Our target is a DUF3592 domain-containing protein from Bacillota, and the sequence we are using may be just one domain of it. The site combines a loop carrying acidic and hydrophobic side chains with neighbouring strands and several lysines.

Here is the target: MKKLQINCTQTTQGRVKQLKSKGQDFPTIITVEYEVDSTFYEIRESIKLKSQPIRKGSITIGQKKVAIMGSSSVGSLVKVNYNPDNPSEAYLADNIGKVNV

And here is our starting design, a helical minibinder of 74 residues: STEDEVIAALRYLYERLRAAAARGDRDAAIRIVSSFRAVVRRYRANGGDLDDLIDDDNDDMWIEFYDIMDELDL

Everything I describe, structures and outcomes alike, is computed, and none of it is measured. The binder meets the target with its second helix, its third helix and the loop between them. Mutations are always on the binder, and each round builds on the best design so far.

We begin with R44S+D59Q. The binder's R44 hydrogen-bonds to the target's Q24 and forms a salt bridge with its D25. The binder's D59 hydrogen-bonds to the target's S46 and pairs with K48, close to the like-charged E45. Per the model, these mutations probably impair recognition of the target, so we leave them behind. Serine makes no lasting contact, while glutamine keeps hydrogen bonds to S46 and K48. Two salt bridges are gone, and either loss could be responsible.

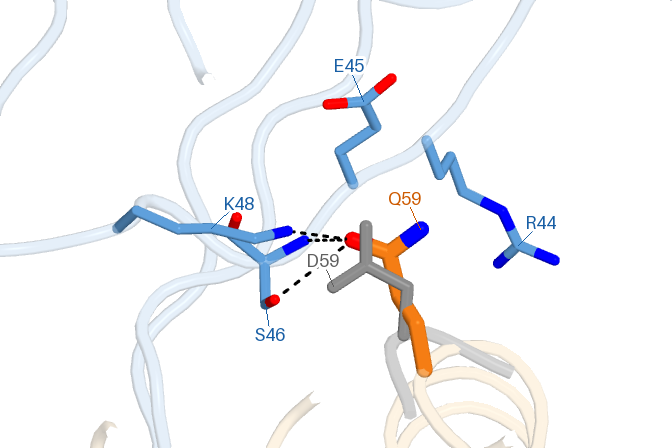
D59Q beside the target's R44, E45, S46 and K48, with the old side chain gray, the new one orange and target residues blue. The close-ups each come from a single predicted structure, whose polar contacts are dashed; some don't hold up in repeat predictions, and the text doesn't count them.

Next comes D49N+D67A. D49, in the binder's loop, pairs with the target's K65, and D67, on helix 3, pairs with the target's R44. Predicted binding goes down against the best design so far, and we drop the pair. Asparagine still touches K65, but without a charge, and alanine loses touch with the target. Removing acids that face basic residues is a plausible cause, though we cannot separate the two mutations.

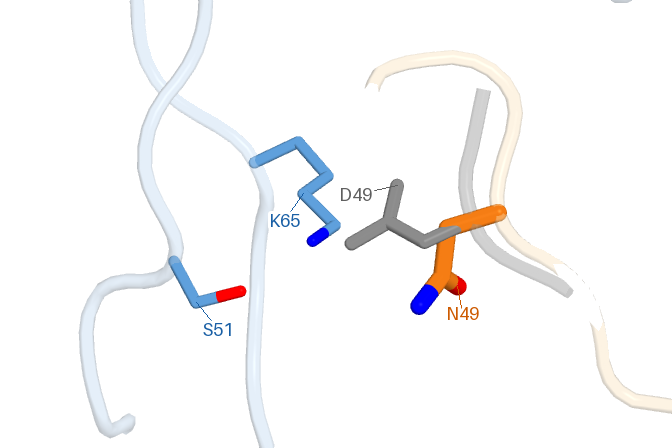
D49N with the target's S51 and K65.

Round three is W62F+Y66M, both on helix 3. W62 rests on the target's F26 and P27. Y66 lies across the target's K20, S21, K22, F26 and I29, hydrogen-bonding to the backbone at K22 and P27. The variant is predicted to bind more tightly, and it becomes the best design so far. Phenylalanine keeps the P27 contact, and methionine keeps K20, K22, F26 and I29 without the hydrogen bonds. The binder's R37 also gains a salt bridge to the target's D25 and a hydrogen bond to its K22 backbone. Smaller side chains may let the helices settle better, but the credit belongs to the pair.

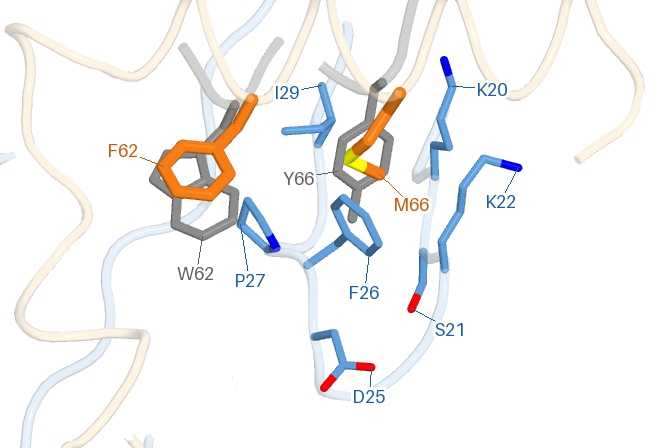
W62F and Y66M with the target's K20, K22, F26, P27 and I29.

Now R37S, on helix 2. Besides those two new interactions, this arginine leans on the target's D25 and F26. If the binder takes this mutation, its complex is expected to form about as readily, so we keep the arginine. Serine touches D25 and hydrogen-bonds to it, which suggests that a small polar group can stand in for the charge.

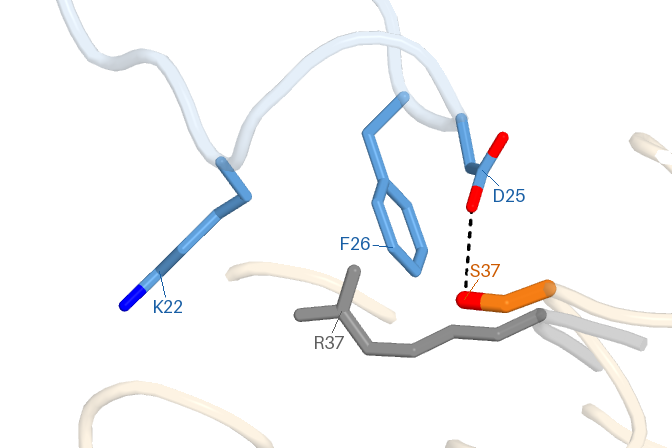
R37S with the target's K22, D25 and F26.

We move to V40K+L50P. V40, on helix 2, touches the target's D25, and L50, in the binder's loop, touches both D25 and F26. The predicted outlook for binding is negative, and neither mutation stays. Lysine hydrogen-bonds to the D25 backbone, proline makes no stable contact, and the binder's R44 loses its salt bridge to D25. The lysine may crowd that spot, or the proline may distort the binder's loop.

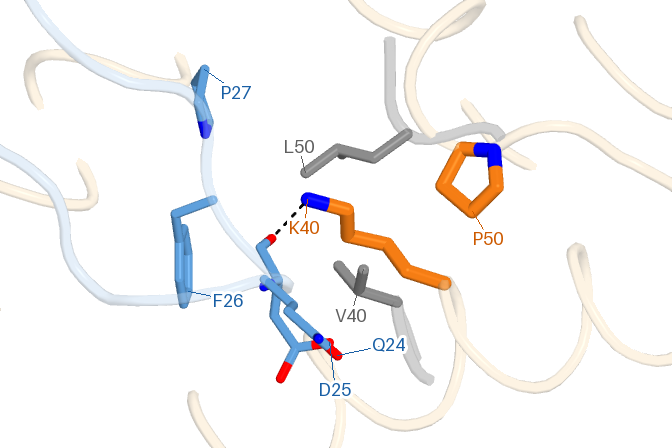
V40K and L50P with the target's Q24, D25, F26 and P27.

What about D51W? This loop aspartate sits against the target's L49. According to the model, recognition is probably left intact, and we carry on without the change. Tryptophan touches the target's K65 as well as L49, yet the extra surface brings no clear gain, perhaps because this position lies at the rim.

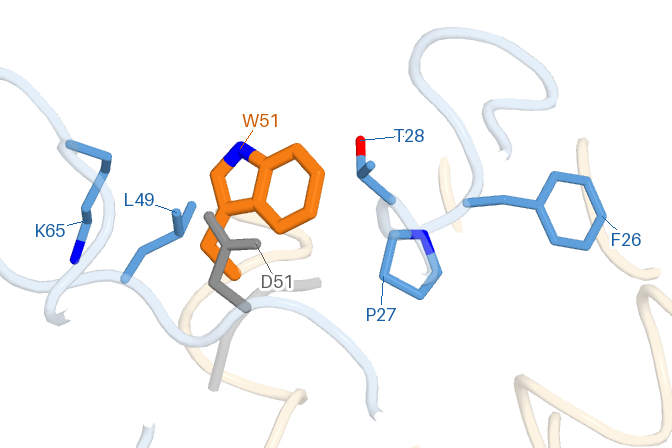
D51W with the target's F26, P27, L49 and K65.

Round seven is F36N. The binder's F36, on helix 2, lies against the target's F26. Predicted binding falls sharply, and the mutation is rejected. The model cannot place this variant on the target with confidence, so I have no new contacts to describe. A small polar amide is probably a poor substitute for a ring that covers F26 and may also support the binder's own core.

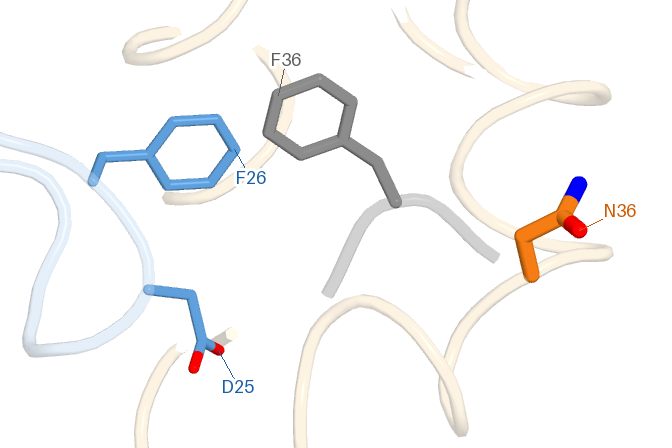
F36N, laid onto the earlier design's pose, with the target's D25 and F26.

Then we have D56L+D59H. D56, in the binder's loop, touches the target's K2, while D59 still engages its S46 and K48. The modelled complex is about as tight as before, so we stay where we are. Leucine touches the target's M1, and histidine rests on its E45, giving up the links to S46 and K48. Those links seem dispensable in this combination, possibly because an acid next to E45 has gone too.

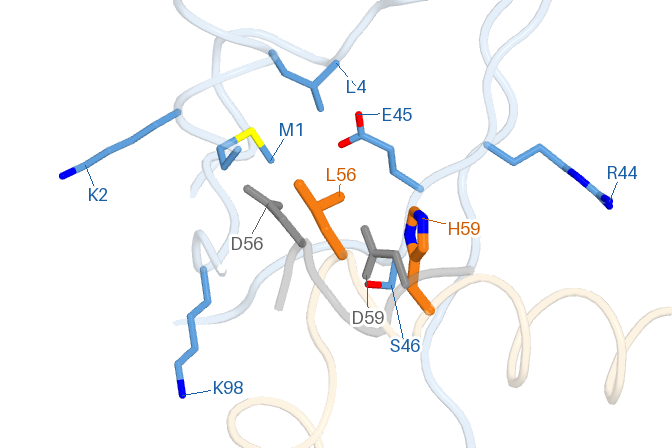
D56L and D59H with the target's M1, K2, E45 and S46.

Consider R37N+M66D. R37 holds the target's D25, F26 and K22 backbone, and M66 spreads over its K20, K22, F26 and I29. With these mutations, the complex is expected to form much less readily, and we discard them. Asparagine has no lasting contact. Aspartate gains salt bridges to K20 and K22, but puts a charge against F26 and I29. Since serine was tolerated at 37, I suspect the cost of burying that charge, though this round does not isolate it.

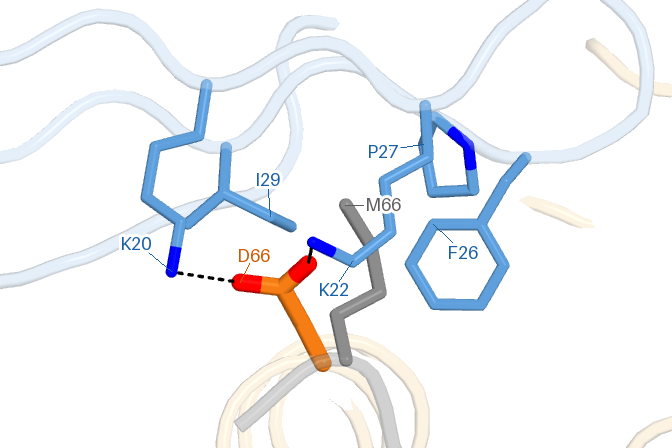
M66D with the target's K20, K22, F26, P27 and I29.

Round ten brings V40A+D51N, at residues touching the target's D25 and L49 respectively. The computed outlook is neutral, and the best design so far stands. Both new side chains keep those partners, although the binder's L50 slips off the target's D25 and F26. Apparently 40 can be small, and 51 can do without its charge.

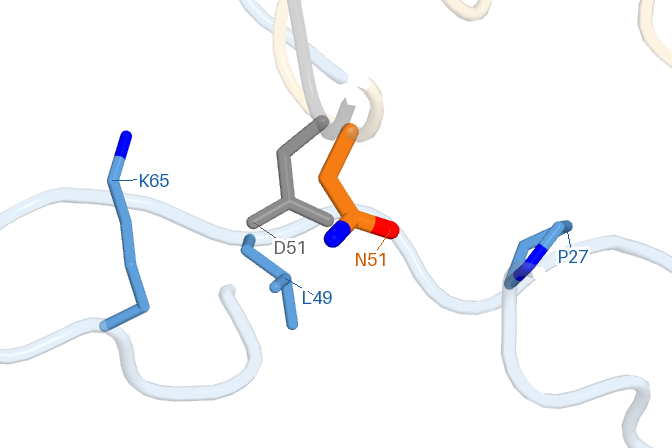
D51N with the target's P27, L49 and K65.

Next is F36R+I63Y. F36 covers the target's F26, and I63, on helix 3, sits against the target's I29, R44 and E45. The model says the pair probably impairs recognition severely, so it goes no further. Arginine still touches F26 and adds a hydrogen bond to the target's D25 backbone, while tyrosine keeps isoleucine's partners. The contacts alone hardly explain this. Losing the ring at 36 would fit what we saw with F36N, but the bulkier tyrosine may contribute.

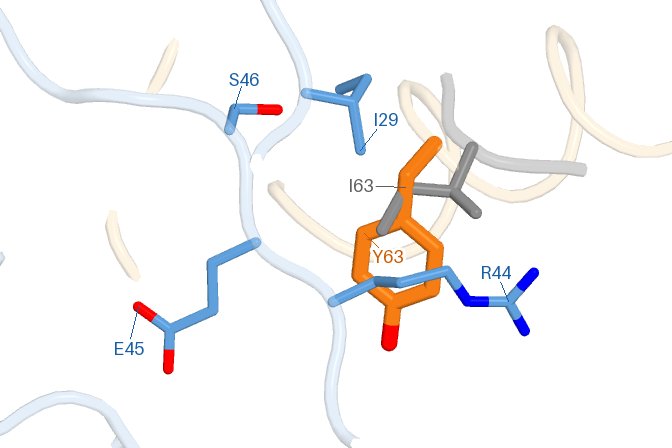
I63Y with the target's I29, R44, E45 and S46.

Back in the binder's loop, we try D52S+D56E. D52 only grazes the target's K65 and K98, and D56 touches its K2. Predicted binding is flat, and we pass on both. Serine brushes K98 and glutamate stays on K2, so these positions probably contribute little.

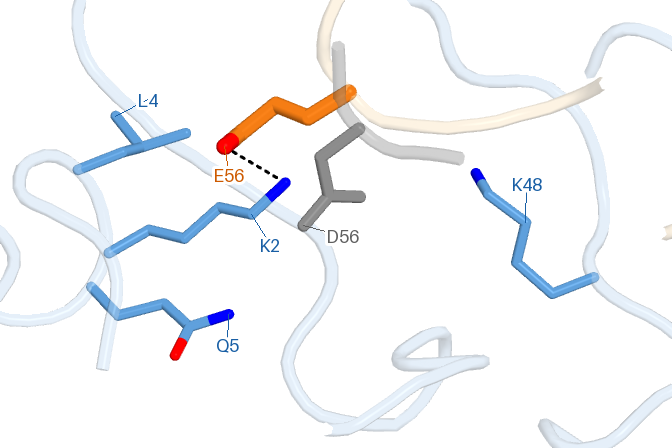
D56E with the target's K2, L4, Q5 and K48.

Now F65R, on helix 3, where the phenylalanine is another neighbour of the target's F26. This variant is predicted to bind far less tightly, and the phenylalanine stays. Arginine still reaches F26, but the binder's R37 loses its hydrogen bond to the target's K22, and its D59 loses the salt bridge to K48. The likely lesson is that touching F26 is not enough, and that it needs a hydrophobic partner here.

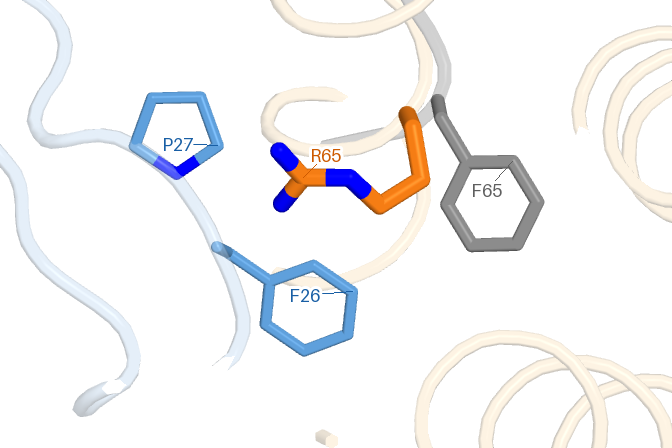
F65R with the target's F26 and P27.

Round fourteen is L50M+D67M. L50 lies on the target's D25 and F26, and D67 now pairs with both its K20 and R44. We expect this complex to form about as readily, and we adopt neither mutation. Methionine at 50 keeps leucine's contacts, as a similarly greasy side chain might. At 67 it merely skims the target's R44, while the binder's D51 picks up a salt bridge to K65. So the charge at 67 appears replaceable, at least in this setting.

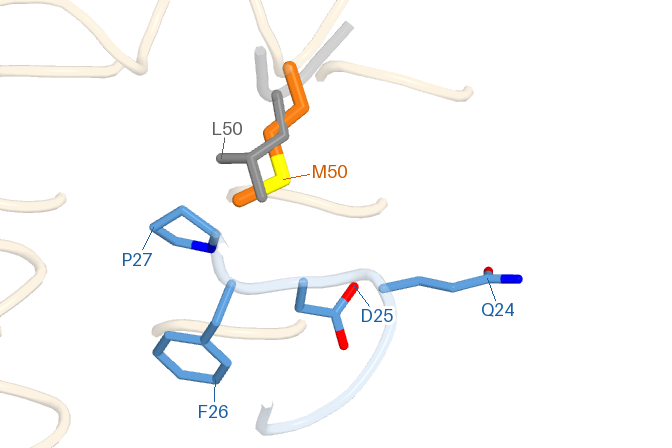
L50M with the target's Q24, D25, F26 and P27.

We turn to R37Q+D51E. R37 engages the target's K22, D25 and F26, and D51 touches its L49. The predicted outlook for binding is neutral, so the design stays as it is. Glutamine hydrogen-bonds to D25 and still touches F26, and glutamate remains on L49. As with serine, a neutral hydrogen bond to D25 seems sufficient at 37.

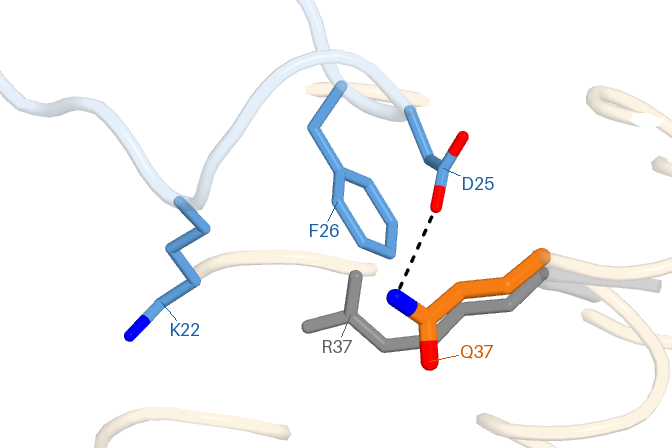
R37Q with the target's K22, D25 and F26.

Then comes M69I+D70E, toward the end of helix 3. M69 rests on the target's K22 and F26, and D70 forms salt bridges with its K20 and K22. Per the model, recognition is probably badly impaired, and we set the pair aside. Isoleucine keeps only F26, glutamate keeps only K20, and the binder's R37 lets go of the K22 backbone. These look like conservative swaps, but together they loosen the hold on K22, which may explain the drop.

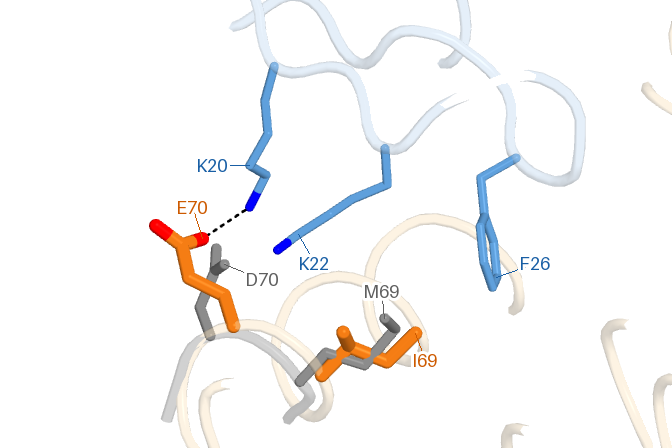
M69I and D70E with the target's K20, K22 and F26.

Round seventeen is D59E. The aspartate, on helix 3, hydrogen-bonds to the target's S46 and pairs with K48, with the negative E45 close by. Predicted binding goes up, and this becomes the best design so far. Glutamate keeps both interactions, adds a hydrogen bond to the S46 backbone and lies against E45. Its extra methylene probably lets the charge reach K48 while staying clear of the charge on E45.

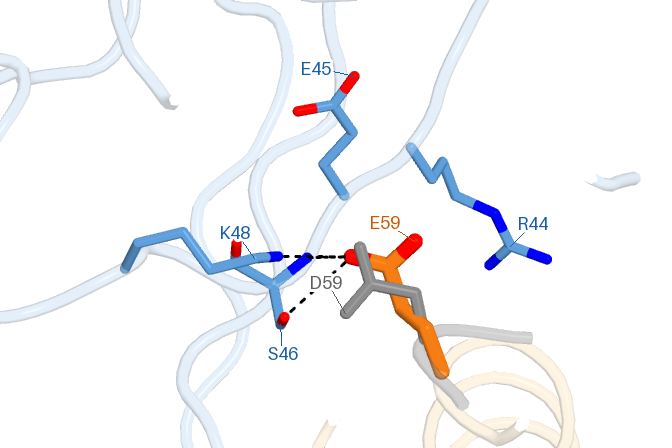
D59E with the target's R44, E45, S46 and K48.

From there we try D52Q+F62Y. D52 just brushes the target's K98, and F62 sits on its P27. The variant is predicted to bind about as tightly, and we do not take it forward. Glutamine makes no persistent contact, and tyrosine stays on P27. Either ring seems able to cover the proline.

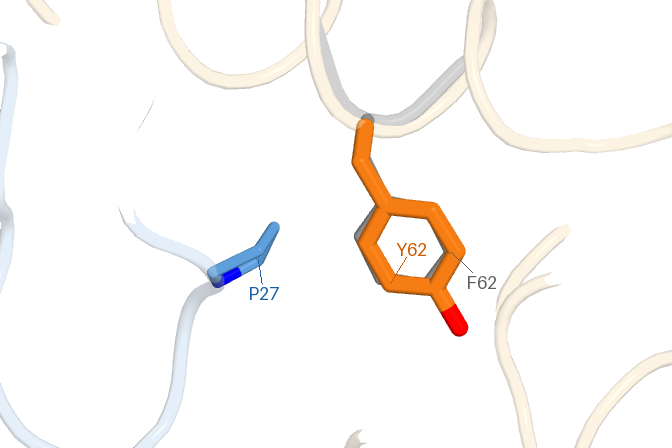
F62Y with the target's P27.

Next, D60Q changes a helix 3 residue that has no regular partner on the target. The complex is expected to form about as readily, so we keep the aspartate. Glutamine finds no partner either, presumably because this position lies outside the interface.

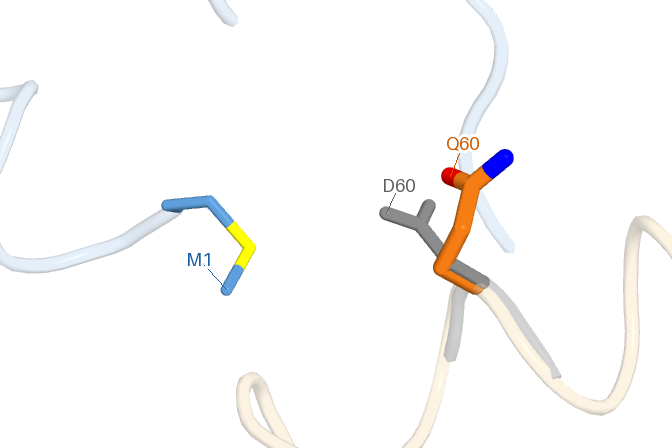
D60Q with the target's M1.

That leaves W62F+Y66M+D59E as our overall best. It is predicted to bind far better than the starting design, and its interface is modelled with confidence.

Here is its sequence: STEDEVIAALRYLYERLRAAAARGDRDAAIRIVSSFRAVVRRYRANGGDLDDLIDDDNEDMFIEFMDIMDELDL

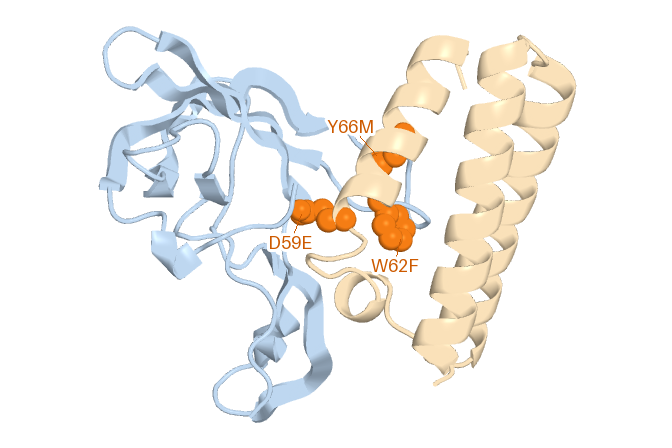
The whole final complex, with the target pale blue, the binder pale orange and the side chains that differ from the start as orange spheres.

So what does this target want? Above all, the predictions favor a hydrophobic enclosure for its F26, with phenylalanines at binder positions 36 and 65. They favor methionine at 66 together with phenylalanine or tyrosine at 62, covering the target's F26, P27 and I29. Avoid polar or charged replacements at 36 and 65, and be wary of a charge at 66, even one that makes salt bridges.

Around that centre, the predictions favor glutamate at binder position 59, facing the target's S46 and K48, and the pairing of M69 and D70 around its K22. The binder's R44, D49, L50 and I63 are sensible to keep, though each was changed only alongside another residue. Position 37 accepts arginine, serine or glutamine facing the target's D25, while 51, 52, 56 and 60 look permissive, with no predicted reward for anything tried there.